Scientist: A phenylalanine, set on a strand among valines and a leucine, marks this site on an FCP1 homology domain-containing protein from an Opitutae bacterium.

The target sequence is MGKLVTFDFDDTLTLPIKDAEGFWVSGGSVPNEKTIATMKEISARGHEIAIVTSRICTEGSKSRINMFVMEHELPVERDTMFTNKEWKADVLEEMGSVLHFDDDKEELERIEAKGISVVEVPHPPGPRR

The starting 71-residue minibinder is MSALERLKARVEKLGANFSDEDKEELLDQLVERIEEEGIDDDDDDAKDEVLYDVGAKLNLRIIEEEEAREQ

Structure prediction before any mutation:
């Protein structure tokens, strides 16, 4: 039986997109094909995959993520874990995650402090507004 | 901080689960990959991609080695 490997959703399984003027498109994103492929490889090696997000658990966010999982055939069997704007480290420790993928450096520092291995997912830079 | 310095710092942080041999191998793979792909010292985005690729593979290998020891 494998181990639990966890992934963030926003800016980890997705990538932001920009308009012609270089600003982030509101409500828009594209799949992060490299991270999706990595997730599928990890699952094919017999490890369990789960998604953990800091989004507030709303019906809209649940639907968005569930549709993404179905559309890209992501190998997740647990429901997405929502931390509702709380840091992920304690939740990941309770879940028994041994490896976590995320783009947020502050999350990664906290997760590493719990002894959980991390992978920082790169994303293109962009205007914060 | 340069992408190489970030790679070295990442390797140091992985020390709890890594043997000295694994750390040395990781550093060798990172340097070799950067040289093979012709990545400029200024190209932090390309170095971040190498860190991502190598870091994911090494972490997965370590997880699988720990699983094997647990039987």

Colleague: Every structure and outcome here is computed rather than measured. The binder meets the site mainly through its third helix.

Scientist: Each design is compared with its parent, the best so far. On helix 3, binder Ile63 rests against target Lys3, Val98 and Leu99. How would I63L change the interaction?

Colleague: It is predicted to change little, so the parent stays. Leucine keeps Val98 and Leu99 but loses Lys3, and a salt bridge and a hydrogen bond disappear elsewhere. Similar hydrophobic bulk seems sufficient here.

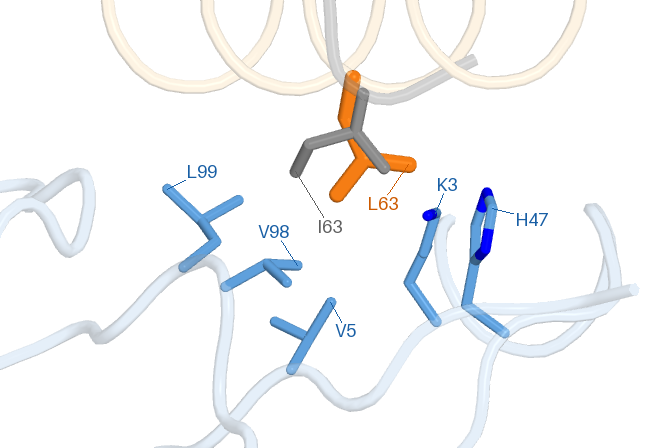
I63L beside target Lys3, Val98 and Leu99, with the old side chain gray, the new one orange and target residues blue. Each close-up shows one of several predicted models, with close polar atoms joined by dashes; the discussion ignores those that don't recur across predictions.

Scientist: Binder Leu60, on helix 3, lies against target Ile42 and Arg45. L60Y would impair recognition. True?

Colleague: True, predicted recognition is impaired. The design has no reliable placement, so new contacts are unknown. Perhaps tyrosine is too large or polar for the space beside Ile42.

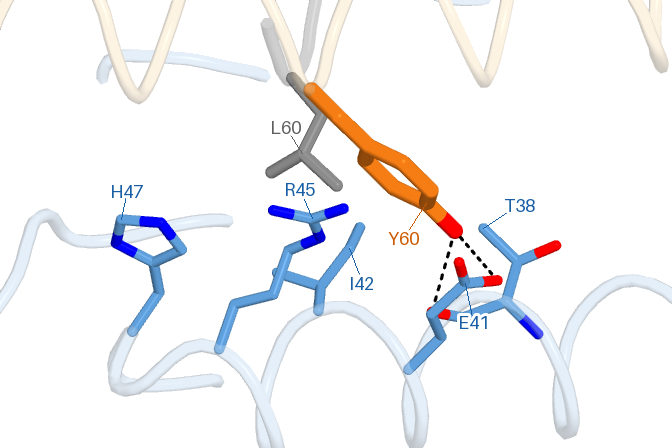
L60Y with target Thr38, Ile42 and Arg45.

Scientist: One turn along, binder Glu64 forms a salt bridge with target Arg45 and a hydrogen bond with His47. Is the E64Y version a better binder than the parent?

Colleague: No, it is predicted to be poorer, and its position is uncertain. Tyrosine can hydrogen-bond, but probably cannot make up for the negative charge facing Arg45.

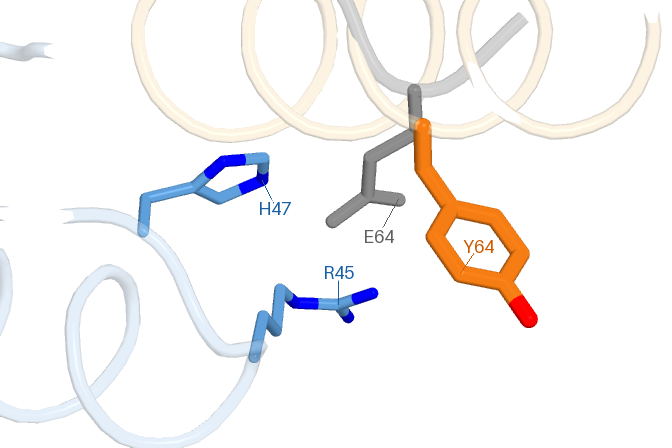
E64Y with target Arg45 and His47.

Scientist: Binder Arg10, on helix 1, pairs with target Glu120. Binder Tyr52, on helix 3, nestles among target Lys34, Phe101, Val119, Val121 and Pro122, and hydrogen-bonds to Thr35. How would R10N with Y52R change the interaction?

Colleague: They would weaken it, by prediction, leaving no dependable arrangement. Putting a charge in that largely hydrophobic patch may be costly, as may removing the salt bridge. This design cannot separate the two.

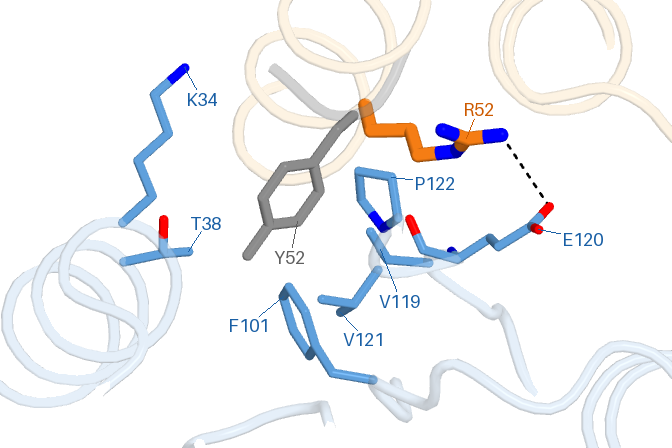
Y52R with target Lys34, Phe101 and Val119.

Scientist: Back at binder Ile63, against target Lys3, Val98 and Leu99, suppose I say I63N impairs recognition. Is that true?

Colleague: Yes, modelled recognition suffers, and the contacts cannot be read with confidence. Asparagine is near the tolerated leucine in size, which suggests that polarity is the trouble.

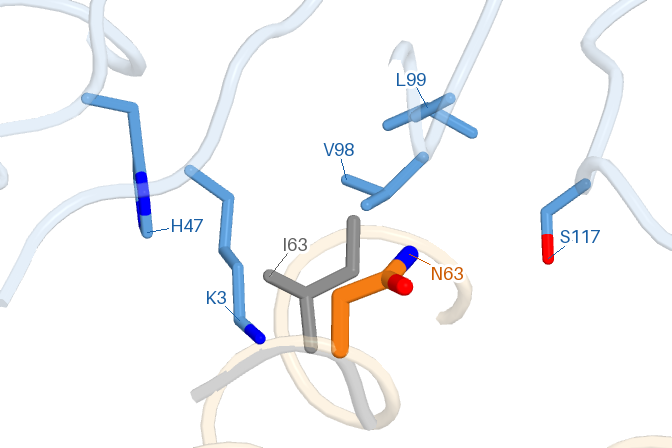
I63N with target Lys3, Val98 and Leu99.

Scientist: E64M replaces the binder glutamate that engages target Arg45 and His47. Does that make a better binder?

Colleague: No, a poorer one is predicted, without a settled placement. A flexible neutral side chain falls short just as an aromatic one does, strengthening the inference that the charge matters.

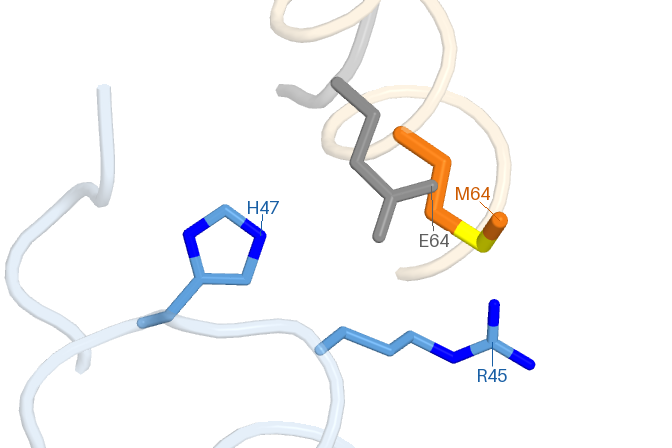
E64M with target Arg45 and His47.

Scientist: Binder Tyr52 occupies the patch around target Phe101, and binder Ile63 covers target Val98 and Leu99. What would Y52R with I63W do to the interaction?

Colleague: They are expected to weaken it, and no trustworthy pose emerges. Both designs containing Y52R lose, hinting that the ring matters, but neither isolates it. Tryptophan might also crowd position 63.

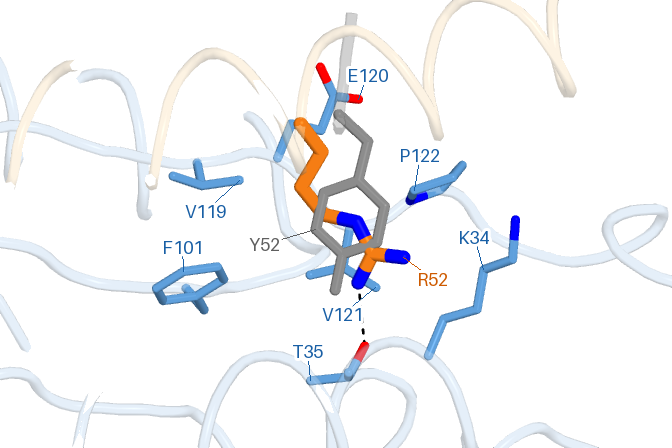
Y52R with target Thr35, Phe101 and Pro122.

Scientist: Binder Glu49, on helix 3, makes a salt bridge with target Lys34. E49W would impair recognition. True?

Colleague: Not true; predicted recognition improves, and this becomes the parent. Trp49 lies against target Leu15, Lys34 and Pro122. Binder Asp48 gains contact with Pro122, Tyr52 shifts its packing from Lys34 to Thr35, and binder Asp53 loses its bridge to Lys34. In this setting, added nonpolar contact may outweigh the lost charge pairs.

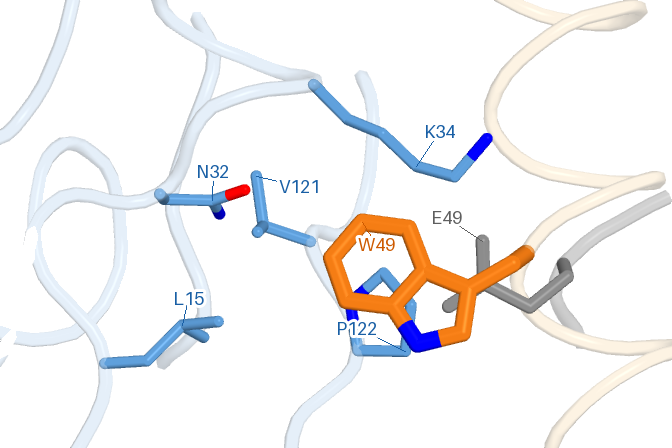
E49W with target Leu15, Lys34 and Pro122.

Scientist: Binder Ala56, midway along helix 3, touches target Phe101 and Val119. Does the A56L version bind better than the parent?

Colleague: No, they are predicted to be on par, so alanine stays. Leucine keeps Phe101 and reaches target Thr38, but gives up Val119. Binder Arg10 and Asp53 regain their salt bridges, and Tyr52 shifts back toward Lys34. The larger side chain seems merely to trade contacts.

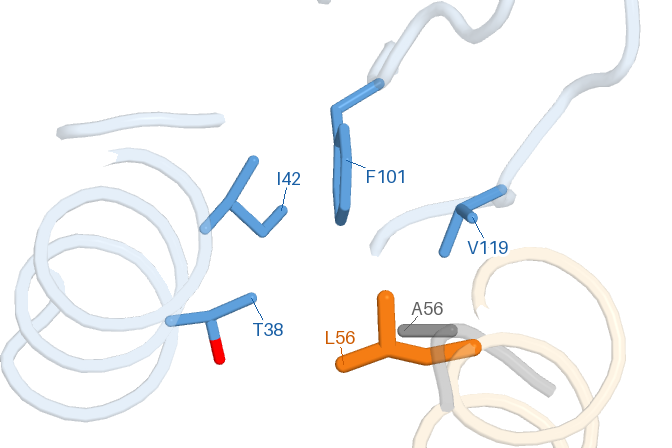
A56L with target Thr38, Phe101 and Val119.

Scientist: Binder Leu14, on helix 1, grazes target Glu112, while binder Asn59, on helix 3, touches target Leu99. How would L14F with N59D affect the interaction?

Colleague: The computed interaction weakens. Phe14 reaches target Ser117 and Asp59 keeps Leu99. However, binder Gly15 loses its backbone hydrogen bond to Glu112, and binder Tyr52 and Ala56 lose packing against Thr35 and Val119, respectively. Either edit might shift how the binder sits.

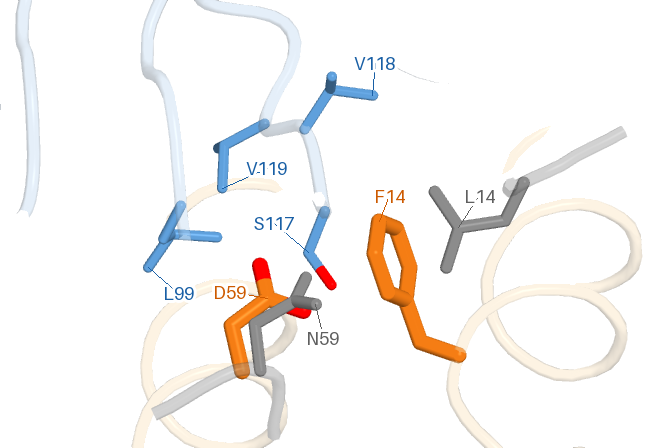
N59D and L14F with target Leu99, Ser117 and Val119.

Scientist: Binder Gly15 makes that bond to Glu112 from a loop. Binder Glu67, on helix 3, hydrogen-bonds to the backbone of target Met1 and Gly2 and touches Lys3. Is it true that G15A with E67A impairs recognition?

Colleague: No, predicted recognition stays steady, and the parent is kept. Both alanines only brush the target, so those hydrogen bonds at the rim appear dispensable.

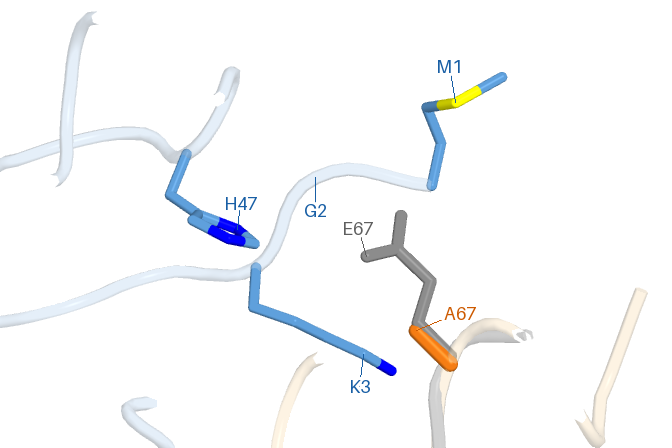
E67A with target Met1, Gly2 and Lys3.

Scientist: Binder Asn59 and Ile63 both touch target Leu99, with Ile63 also meeting Lys3 and Val98. Is the version with N59V and I63W a better binder?

Colleague: No, it is modelled as poorer, with no clear placement. Tryptophan may be too bulky, but valine also removes a polar group and is a modest helix former, so the cause stays open.

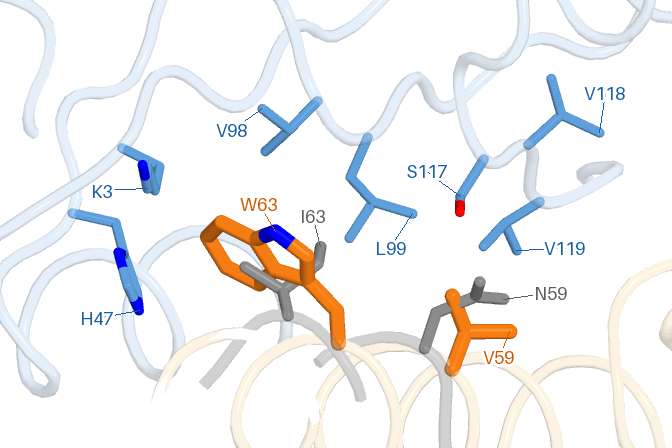
I63W and N59V with target Val98, Leu99 and Ser117.

Scientist: Binder Lys8, on helix 1, has no lasting target contact, and Ala56 meets target Phe101 and Val119. How would K8R with A56V change the interaction?

Colleague: They are predicted to strengthen it, and both enter the parent. Val56 reaches Thr38 while keeping Phe101 and, unlike leucine, Val119. Binder Tyr52 and Asp53 regain Lys34, while Glu67 loses its bond to Met1. Arg8 makes no steady contact, so valine's compact fit is the likelier explanation, though it is not isolated.

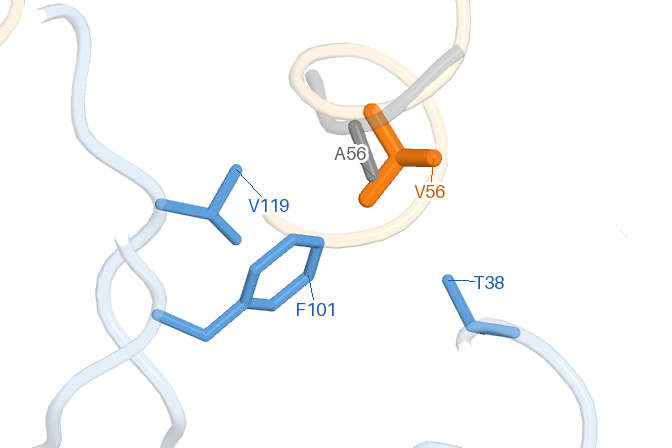
A56V with target Thr38, Phe101 and Val119.

Scientist: On the binder's third helix, Asp45 has no steady partner, Trp49 touches target Lys34 and Pro122, and Asn59 touches target Leu99 and hydrogen-bonds to Ser117. D45G, W49E and N59S together would impair recognition. True?

Colleague: True, and the predicted loss is large. Gly45 skims target Pro125, Glu49 bridges to Lys34 and touches Pro122, and Ser59 keeps Leu99 without the Ser117 bond. Binder Asp48 loses Pro122, though Glu67 regains Met1. Glycine may loosen the helix and serine may be too short, but no single edit can be blamed.

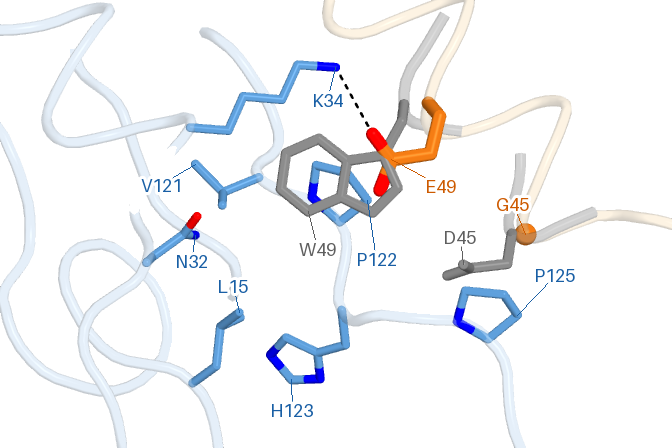
W49E and D45G with target Lys34, Pro122 and Pro125.

Scientist: Binder Leu14 brushes target Glu112 and Val118, binder Asp53 pairs with target Lys34, and binder Ile63 meets target Lys3, Val98 and Leu99. Do L14Q, D53P and I63L give a better binder?

Colleague: No, a far poorer one is predicted. Gln14 grazes Val118, Pro53 hardly reaches Lys34, and Leu63 loses Leu99. Trp49 gains target His123 through Pro125, but other contacts go, including binder Val56 with Val119. Since I63L alone is tolerated in the starting design, I suspect proline, which removes a salt bridge and interrupts the helix's backbone hydrogen bonding. L14Q could contribute too.

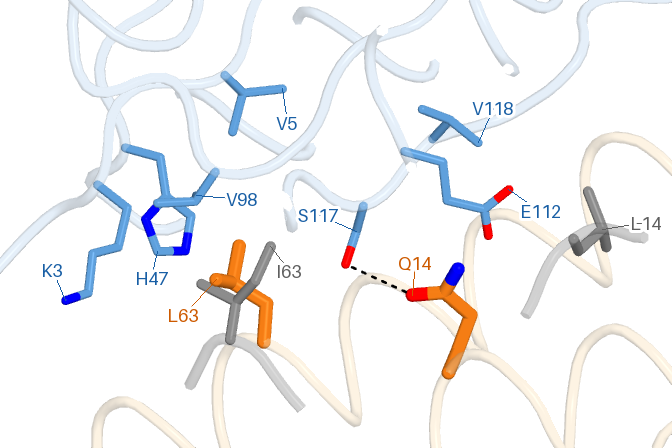
I63L and L14Q with target Lys3, Val98 and Val118.

Scientist: Binder Gly15 bonds through its backbone to target Glu112, Trp49 rests on target Lys34 and Pro122, and binder Leu58, on helix 3, has no regular target contact. How would G15A, W49E and L58M change the interaction?

Colleague: They would greatly strengthen the predicted interaction, and all are kept. Ala15 only grazes Glu112, Glu49 bridges to Lys34 while touching Pro122, and Met58 has no steady partner. Binder Tyr52 gains Thr38 and Glu67 gains Met1, while Arg10 comes near the like charge of target Lys105. These contacts do not explain so large a gain. Alanine or methionine might adjust the binder's own fold, and tryptophan is evidently not required at 49.

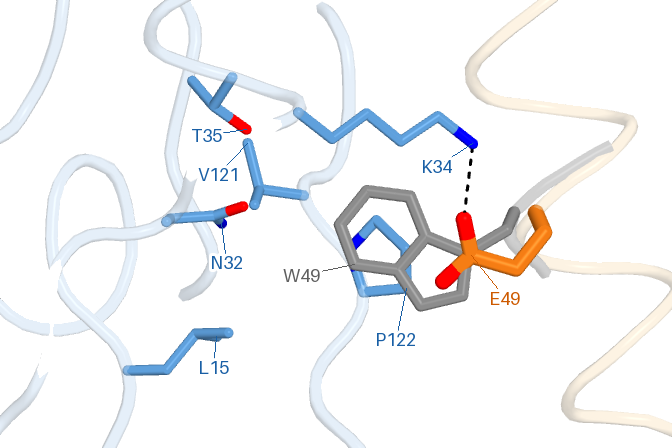
W49E with target Lys34, Thr35 and Pro122.

Scientist: Which design is best overall?

Colleague: That one, predicted to bind far better than the start. It carries K8R, G15A, A56V and L58M, with position 49 back to glutamate.

Its sequence is MSALERLRARVEKLAANFSDEDKEELLDQLVERIEEEGIDDDDDDAKDEVLYDVGVKMNLRIIEEEEAREQ

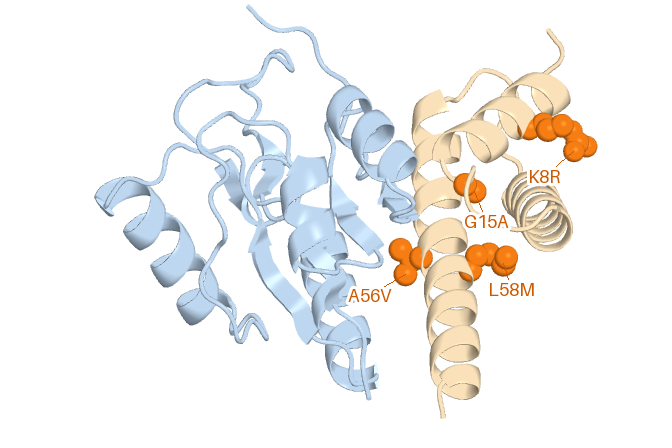
The final complex, with the target pale blue, the binder pale orange and side chains that differ from the start as orange spheres.

Scientist: What does this target want from a binder?

Colleague: The predictions favor a helix with a hydrophobic stripe and acidic residues toward both ends. Along the stripe, binder Tyr52 and a compact Val56 cover target Phe101 and Val119, binder Leu60 meets target Ile42, and isoleucine or leucine at 63 covers target Val98 and Leu99.

They favor binder Glu64 facing target Arg45 and His47. At the other end, binder Glu49 and Asp53 pair with target Lys34, although tryptophan can also serve at 49. Binder Asn59 supplies a hydrogen bond to target Ser117, while Glu67 seems more forgiving.

They disfavor tyrosine at 60, asparagine at 63 and neutral replacements at 64. From combined edits only, they also caution against arginine at 52, tryptophan at 63, replacing Asn59, and putting glycine or proline into the binding helix.